Scientist: The target is a SPOR domain-containing protein from Desulfovibrio, with this sequence: ASNARNAATPSAAQNQGQAPGATATQEQLYDYVFQAAAFKGEDDANRLRKRLEGRGLRTRLQKSGKVQLVMINLRGTERDADNLREELKRMKLGAPIQTSKKAVPGKSRKTAR

The starting minibinder is: NNMELDEEEFNRIMAMTLEEFDRHMDEVYEEAKKLSPDDRIAFLNKFHRAYYIMEQRRKRQQQ

Backbone model:
Amino acid sequence: ASNARNAATPSAAQNQGQAPGATATQEQLYDYVFQAAAFKGEDDANRLRKRLEGRGLRTRLQKSGKVQLVMINLRGTERDADNLREELKRMKLGAPIQTSKKAVPGKSRKTAR
Amino acid sequence: NNMELDEEEFNRIMAMTLEEFDRHMDEVYEEAKKLSPDDRIAFLNKFHRAYYIMEQRRKRQQQ
Repeated sequence: ASNARNAATPSAAQNQGQAPGATATQEQLYDYVFQAAAFKGEDDANRLRKRLEGRGLRTRLQKSGKVQLVMINLRGTERDADNLREELKRMKLGAPIQTSKKAVPGKSRKTAR
Repeated sequence: NNMELDEEEFNRIMAMTLEEFDRHMDEVYEEAKKLSPDDRIAFLNKFHRAYYIMEQRRKRQQQ
């Protein structure tokens, strides 16, 4: 478990630059749950789960009636959720279905300075 | 993907009973077995929203 140096680089996306004089803002953190797909068989569902987890997404399998649901758990801002939606579109998965969005009490993403 | 359900097919599915939908999806899965695993995932994902809506209907009828 030696991924700490890789964690140090994600902030580069936060350097998108605000106009000079812009006030910093805090963004509310949420716990999202998305349904990314529904398959009859576990093999297809797990194949997709492995691809999603290989991209760093936290997933689980949930049985619902006759299908296996591929669920994604995301803690992040609304911008993070929008980025996830765009990533899933690039993977040819279409728009996921948001099944839950709960504010994380007392926590905010650090602001751009 | 470029294999999304067109509007007519989506509307046709939305007009089905749950029993009709289940039979329709059984046929869809039989066709999907003919595809490679990656193509099958993309093909079946066309039906994801329809599945979600029909499962919500099923839950309302059962609970």

Colleague: Every structure and effect here is computed, from comparing predicted interfaces, and none is measured.

Scientist: Take p.Asn45Tyr/p.Tyr51Gln, in the binder's third helix. Asn45 touches the target's Leu93 and hydrogen-bonds to its backbone, while Tyr51 rests on the target's Ala38 and Val67. If we swap these in, does the binder hold on any differently?

Colleague: Yes, it is predicted to lose much of its hold. Tyr45 spreads over the target's Ala36, Ala37 and Leu93 to Ala95, making backbone hydrogen bonds, but Gln51 only grazes Ala38 and Val67. Polar glutamine may suit that nonpolar patch poorly, though either change could be responsible.

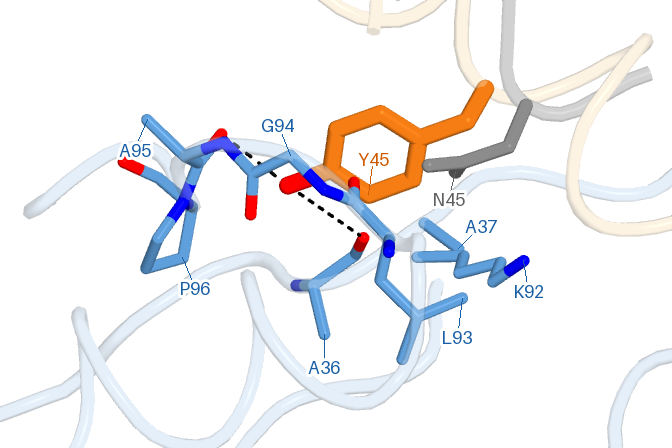
Close-up of p.Asn45Tyr near the target's Ala36, Ala37 and Lys92 to Pro96, with the old side chain gray, the new one orange and target residues blue. Throughout, dashed lines are the polar contacts of just the one model drawn; the text follows the consensus of the predictions, so the two can differ.

Scientist: The binder's Asp22, in the second helix, forms a salt bridge with the target's Lys66, and its Arg40, in the third, forms one with the target's Asp44. Is binding preserved in p.Asp22Gln/p.Arg40Phe?

Colleague: No, predicted binding is greatly reduced. The model cannot place this binder with confidence, so there are no new contacts to interpret. Removing both charge pairs could matter, as could the bulky ring, and this design cannot separate them.

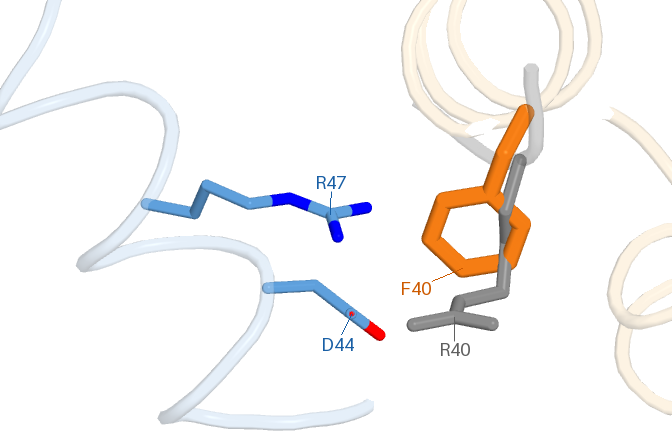
The p.Arg40Phe change, with the target's Asp44 and Arg47.

Scientist: What's the verdict on p.Tyr51Ile alone, replacing the ring that lies against the target's Ala38 and Val67?

Colleague: Favourable: predicted binding improves, and this becomes the current lead. Ile51 packs against Ala38. A compact, branched hydrocarbon may fit this nonpolar strand surface better than either a large ring or a polar amide.

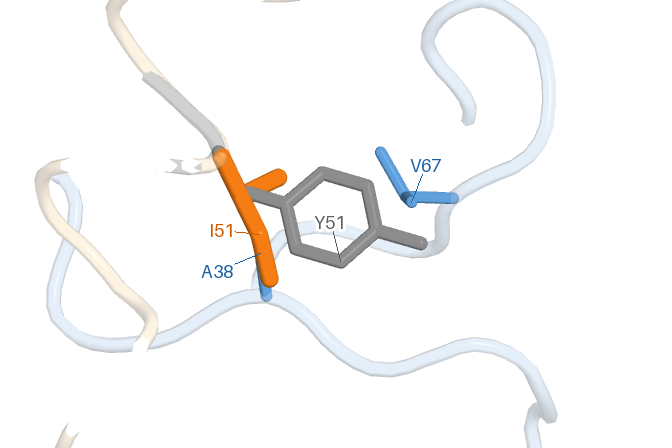
The p.Tyr51Ile change beside the target's Ala38 and Val67.

Scientist: The binder's Met3, in a loop near its N-terminus, leans on the target's Lys89 and Lys92, and Arg40 pairs with the target's Asp44. Does adding p.Met3Gln/p.Arg40Val to the current lead alter its hold?

Colleague: Not really; it is predicted to be about the same, so we keep the lead. Gln3 hydrogen-bonds to the Lys89 backbone and still touches Lys92. Val40 hardly reaches Asp44, and the binder's Ile41 loses contact with the target's Arg47. The salt bridge seems dispensable, unless Gln3 is compensating.

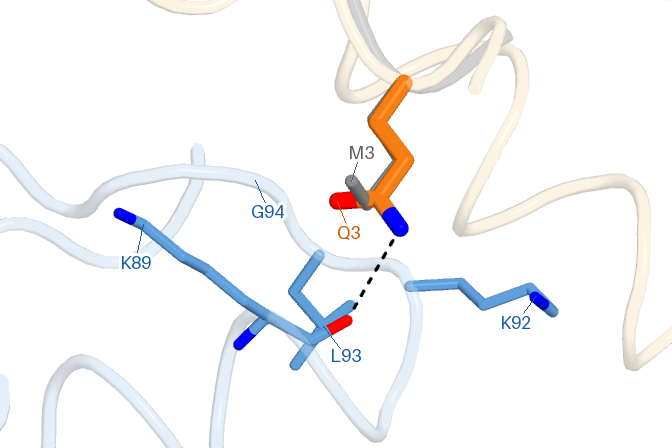
The p.Met3Gln change near the target's Lys89 and Lys92 to Gly94.

Scientist: Is binding preserved with p.Met3Trp, at that same spot against the target's Lys89 and Lys92?

Colleague: Yes, essentially preserved in the prediction, and the lead stays. Trp3 touches both lysines and also the target's Gly94. The extra contact brings no clear gain, which suggests this loop position is tolerant and contributes little.

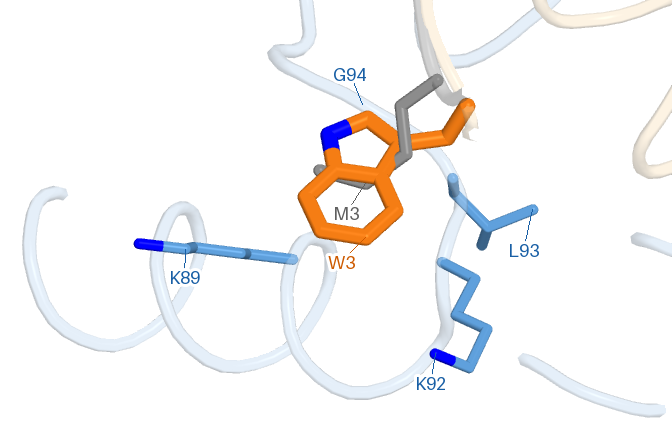
The p.Met3Trp change alongside the target's Lys89, Lys92, Leu93 and Gly94.

Scientist: In the binder's second helix, Tyr29 lies against the target's Lys40 and hydrogen-bonds to its backbone. What's the verdict on p.Tyr29Leu?

Colleague: Unfavourable, with much weaker predicted binding. Leu29 still touches Lys40, but the hydrogen bond goes. The binder's Asp26 gains a salt bridge to the target's Lys66, while its Ile41 slips off the target's Arg47. The binder may sit a little differently, but these contacts don't clearly explain so large a drop.

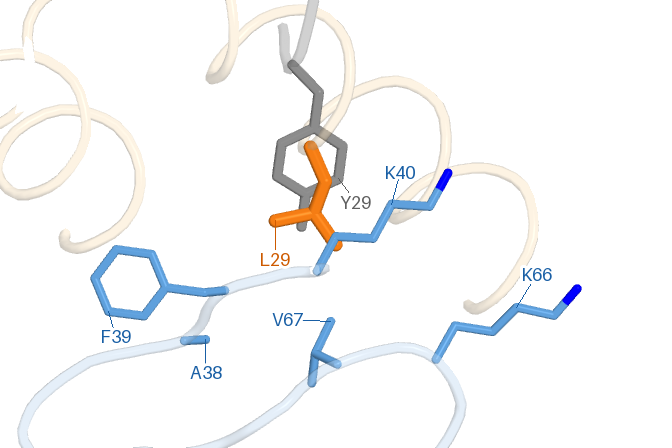
The p.Tyr29Leu change with the target's Ala38 to Lys40, Lys66 and Val67.

Scientist: Suppose we swap in p.Tyr29Asp/p.Glu55Leu. Tyr29 has those contacts with the target's Lys40, and Glu55, in the binder's third helix, just brushes the target's Ser64, Gly65 and Val67. Does the hold change?

Colleague: Not really; the model puts it level with the current lead, which stays. Asp29 sits near the target's Asp44, a like charge, while Leu55 packs against the target's Ser64 and Leu69. A gain at one site may offset a cost at the other. Either way, the tyrosine's hydrogen bond doesn't look indispensable.

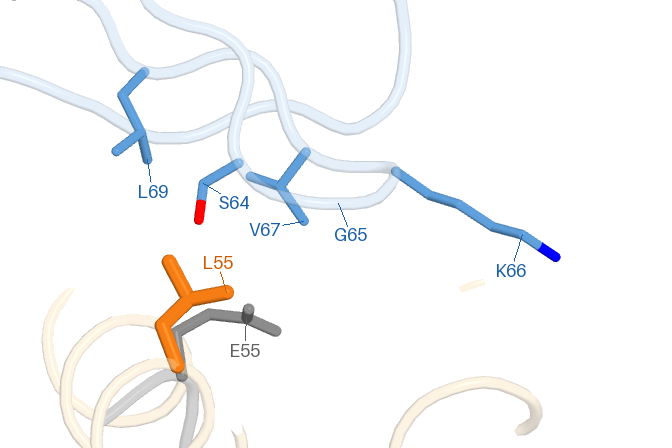
The p.Glu55Leu change beside the target's Ser64 to Val67 and Leu69.

Scientist: Is binding preserved with p.Arg40Tyr alone, replacing the arginine that bridges to the target's Asp44?

Colleague: No, it is predicted to fall sharply. Tyr40 touches and hydrogen-bonds to Asp44, but other contacts vanish: the binder's Pro37 with the target's Arg47, Ile41 with the target's Leu48, and His48 with the target's Ala36 backbone. Both designs with a ring here fare badly while the valine design holds up, so I suspect bulk matters more than the lost charge.

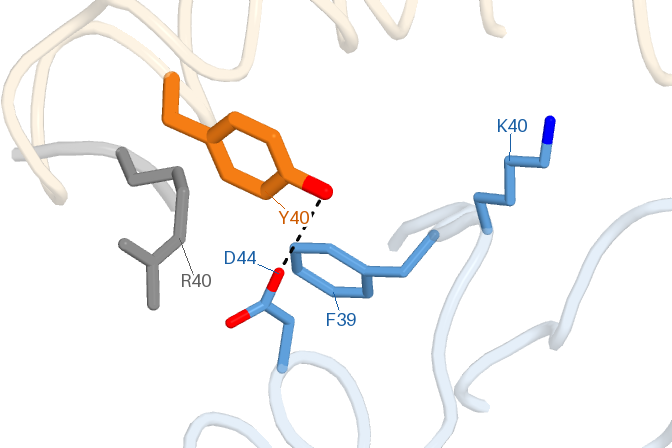
The p.Arg40Tyr change near the target's Phe39, Lys40 and Asp44.

Scientist: His48, in the binder's third helix, touches the target's Gln35, Ala36, Ala37 and Ile97, hydrogen-bonding to Gln35 and the Ala36 backbone. What's the verdict on p.His48Asn?

Colleague: Favourable: binding is predicted to improve, and Asn48 joins Ile51 in the current lead. It hydrogen-bonds to the backbone of Gln35, Ala36 and Ala38 and to the Gln35 side chain, and packs on Ala37. The binder's Tyr52 gains contact with Gln35, although Asn45 loses its bond to the target's Leu93. A small amide both donates and accepts hydrogen bonds, which probably suits this strand's exposed backbone.

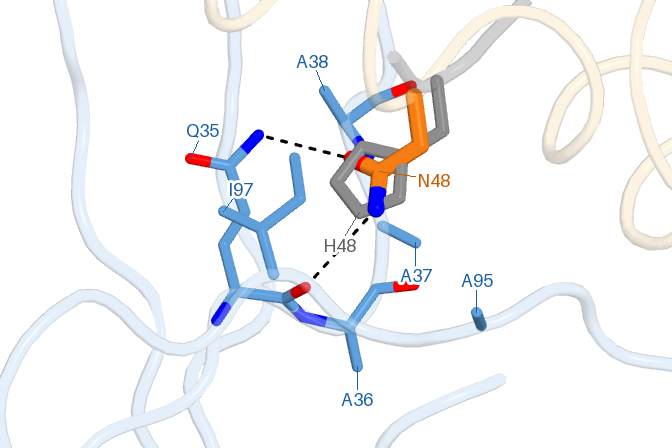
The p.His48Asn change with the target's Gln35 to Ala38, Ala95 and Ile97.

Scientist: The binder's Ala42, in the same helix, scarcely reaches the target's Lys92. If we swap in p.Ala42Gly, does it hold on any differently?

Colleague: Yes, the predicted hold weakens. Gly42 makes no stable target contact. The binder's Asp38 loses its salt bridge to the target's Arg47, and its Arg40 comes close to that same positive charge. Glycine tends to destabilise helices, so alanine may matter by steadying the helix that carries these contacts.

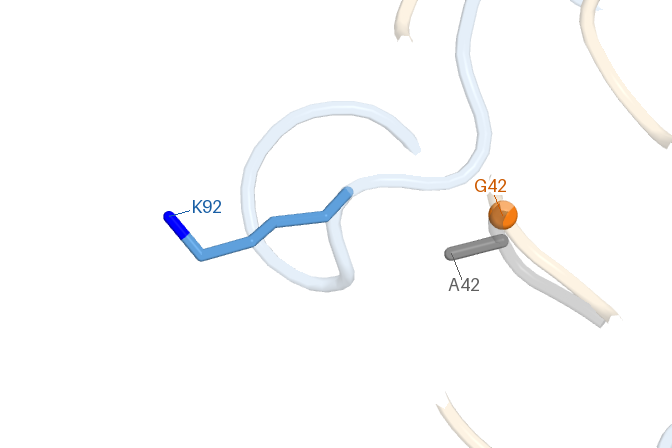
The p.Ala42Gly change opposite the target's Lys92.

Scientist: Is binding preserved in p.Ala42Glu/p.Asn48Ser? Ala42 is at the fringe by the target's Lys92, and Asn48 bonds to the target's Gln35, Ala36 and Ala38.

Colleague: No, the model has it much reduced. Glu42 packs against Lys92, but Ser48 makes only glancing contacts and none of asparagine's hydrogen bonds. Asn45 regains its bond to the target's Leu93 without rescuing the design. Serine may be too short to span the strand, though I can't exclude a cost from Glu42.

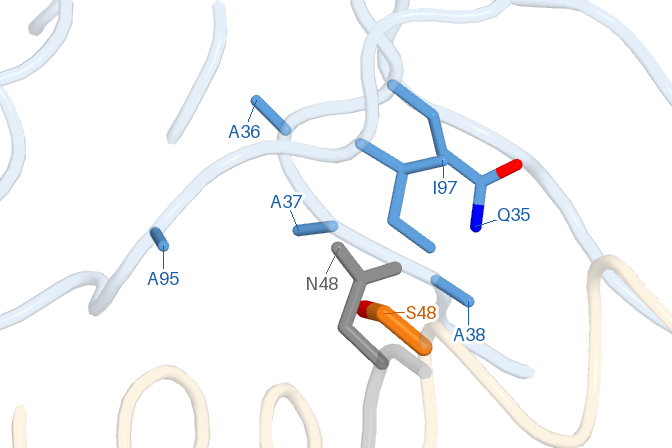
The p.Asn48Ser change facing the target's Gln35 to Ala38, Ala95 and Ile97.

Scientist: In the current lead, Asp22 hardly touches the target's Lys66, and Tyr29 rests on the target's Lys40. What's the verdict on p.Asp22Asn/p.Tyr29Thr?

Colleague: Favourable, with stronger predicted binding, so both changes go into the lead. Asn22 hydrogen-bonds to Lys40, and Thr29 packs against it. Further off, the binder's Asn45 touches the target's Ala37 and bonds to the Leu93 backbone, and Glu55 meets the target's Ser64. The third helix may be settling better, but this design alone can't say which change is responsible.

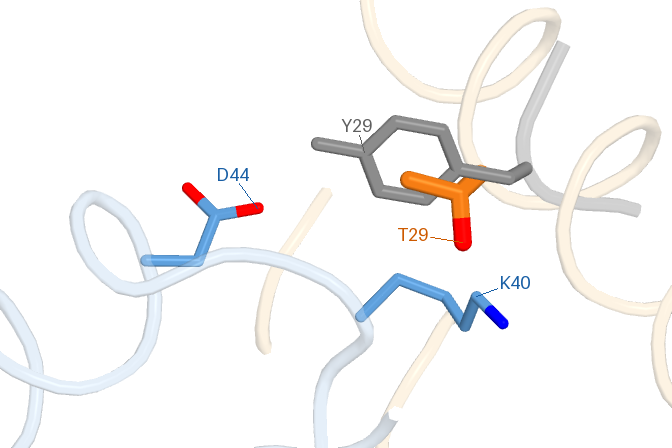
The p.Tyr29Thr change near the target's Lys40 and Asp44.

Scientist: Ile41, in the binder's third helix, nestles among the target's Phe39, Asp44, Arg47 and Leu48. Does swapping in p.Ile41Lys alter the hold?

Colleague: Yes, it is predicted to loosen greatly. Lys41 keeps only Phe39 and Arg47, and brings its positive charge close to that arginine. The binder's Pro37 also loses Arg47, and Glu55 loses the target's Val67. Charge repulsion and poorer nonpolar packing probably both contribute.

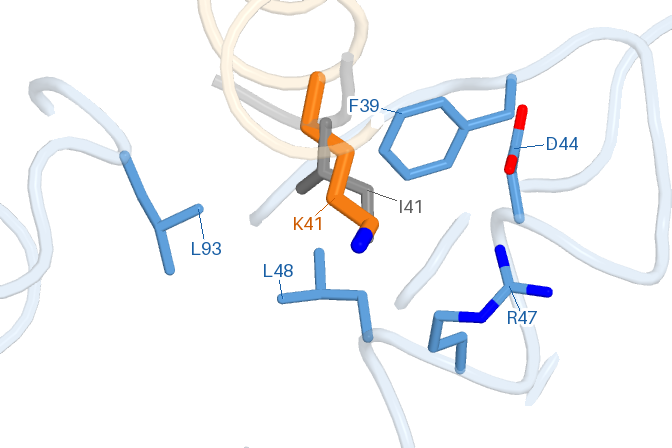
The p.Ile41Lys change among the target's Phe39, Asp44, Arg47, Leu48 and Leu93.

Scientist: The binder's Asn22 hydrogen-bonds to the target's Lys40. Is binding preserved if p.Asn22Asp restores the original residue?

Colleague: Yes, predicted binding is essentially preserved, and the lead keeps Asn22. Asp22 forms a salt bridge with the target's Lys66 instead, while the contacts recently gained by Asn45 and Glu55 disappear. That points to Thr29 as the main source of the earlier gain, and suggests those contacts weren't its cause. A small polar residue may suit position 29 better than leucine or tyrosine.

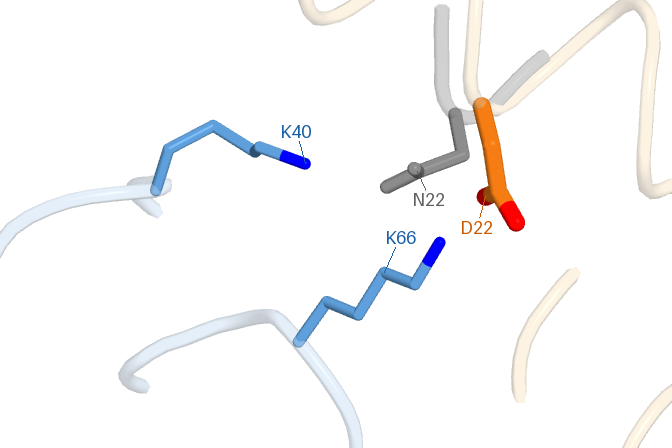
The p.Asn22Asp change with the target's Lys40 and Lys66.

Scientist: What's the verdict on p.Asn48Asp/p.Glu55Tyr? The binder's Asn48 bonds along the target's Gln35 to Ala38 strand, and Glu55 now hydrogen-bonds to the target's Ser64 and touches Val67.

Colleague: Unfavourable, with far weaker predicted binding and no reliable placement of the binder. Aspartate resembles asparagine in shape, but it is charged and lacks the amide's hydrogen-bond donor, so it could clash with backbone carbonyls. That is only an inference, since the bulky Tyr55 comes with it.

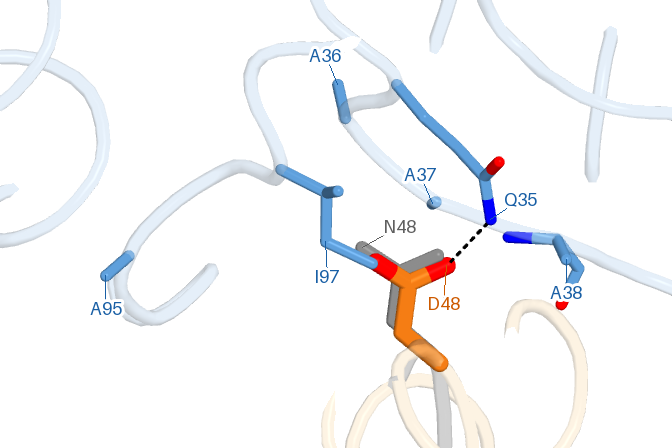
The p.Asn48Asp change, with the target's Gln35 to Ala38, Ala95 and Ile97.

Scientist: If we swap in p.Ile41Tyr, where isoleucine touches the target's Phe39, Asp44, Arg47 and Leu48, does the binder hold on any differently?

Colleague: Yes, the modelled hold is much weaker. Tyr41 touches the same residues, and the binder's Arg40 loses its packing against Asp44, which hardly explains the size of the drop. Together with the lysine result, it suggests this site prefers a compact, wholly nonpolar side chain.

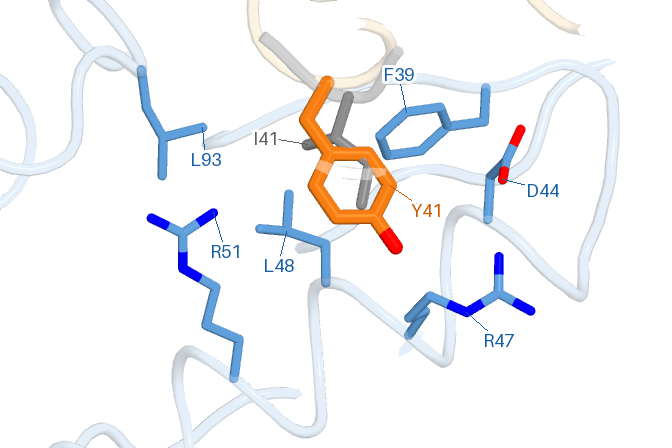
The p.Ile41Tyr change among the target's Phe39, Asp44, Arg47, Leu48, Arg51 and Leu93.

Scientist: Arg49, in the binder's third helix, only skims the target's Ile97. Is binding preserved with p.Arg49Glu?

Colleague: Yes, it is predicted to be essentially unchanged, so the lead stands. Glu49 is just as marginal against Ile97. Reversing the charge probably matters little because neither side chain has a charged partner on the target.

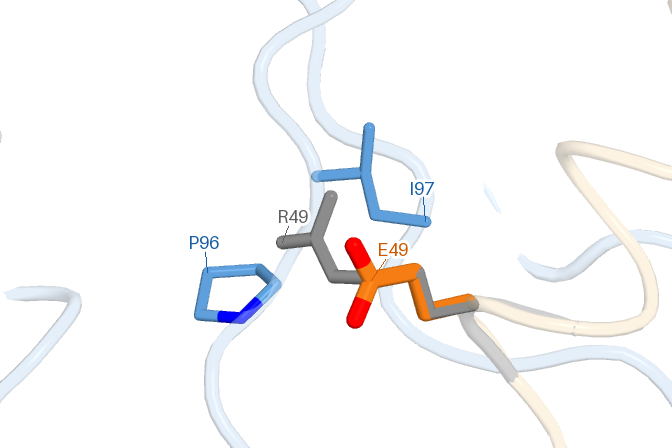
The p.Arg49Glu change near the target's Pro96 and Ile97.

Scientist: And the verdict on p.Arg49Val, at that same light contact with the target's Ile97?

Colleague: Neutral. Predicted binding is about the same, and the lead keeps Arg49. Val49 does pack against Ile97, but a small nonpolar contact at the rim seems to add little.

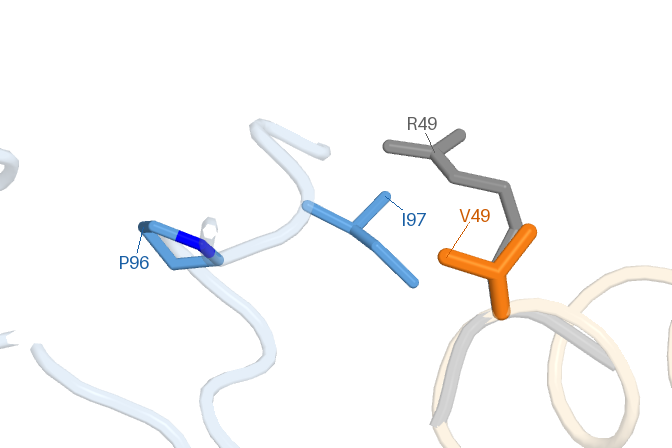
The p.Arg49Val change beside the target's Pro96 and Ile97.

Scientist: Which design comes out best overall?

Colleague: The one carrying p.Asp22Asn/p.Tyr29Thr/p.His48Asn/p.Tyr51Ile. It is predicted to bind far better than the starting design, with a confidently modelled interface. Its sequence is: NNMELDEEEFNRIMAMTLEEFNRHMDEVTEEAKKLSPDDRIAFLNKFNRAIYIMEQRRKRQQQ

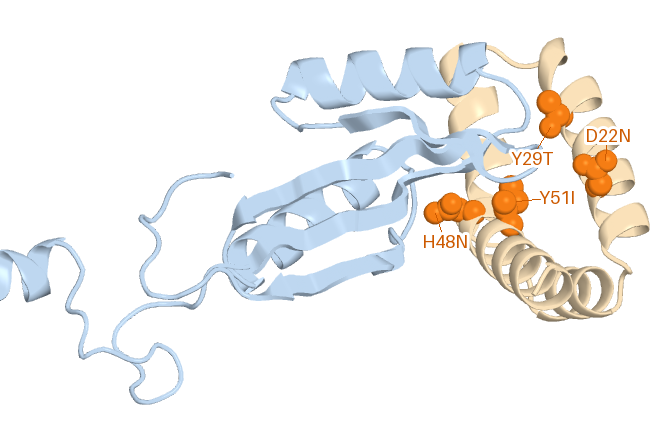
The whole final complex, with the target pale blue, the binder pale orange and the side chains that differ from the start as orange spheres.

Scientist: So what does this target want from a binder?

Colleague: The predictions favour a helix laid across the target's Gln35 to Phe39 strand and the neighbouring Asp44 to Leu48 helix. On the binder, they favour asparagine at 48 to hydrogen-bond with the strand's backbone, isoleucine at 41 against the target's Phe39 and Leu48, and isoleucine at 51 over its Ala38 and Val67. Small, polar threonine is favoured at 29, beside the target's Lys40. The binder's Leu44, Asn45 and Tyr52 add supporting contacts, though none is tested on its own. Positions 3 and 49 look tolerant, and 22 takes asparagine or aspartate.

The predictions argue against aromatic rings at binder positions 40 and 41, a positive charge at 41 next to the target's Arg47, leucine at 29 and glycine at 42. Serine or aspartate at 48, tyrosine at 45 or 55, glutamine at 22 or 51 and glutamate at 42 are also suspect, but appear only in paired changes. At the centre of this interface, the model seems to prefer compact, well-matched side chains over larger ones that simply touch more.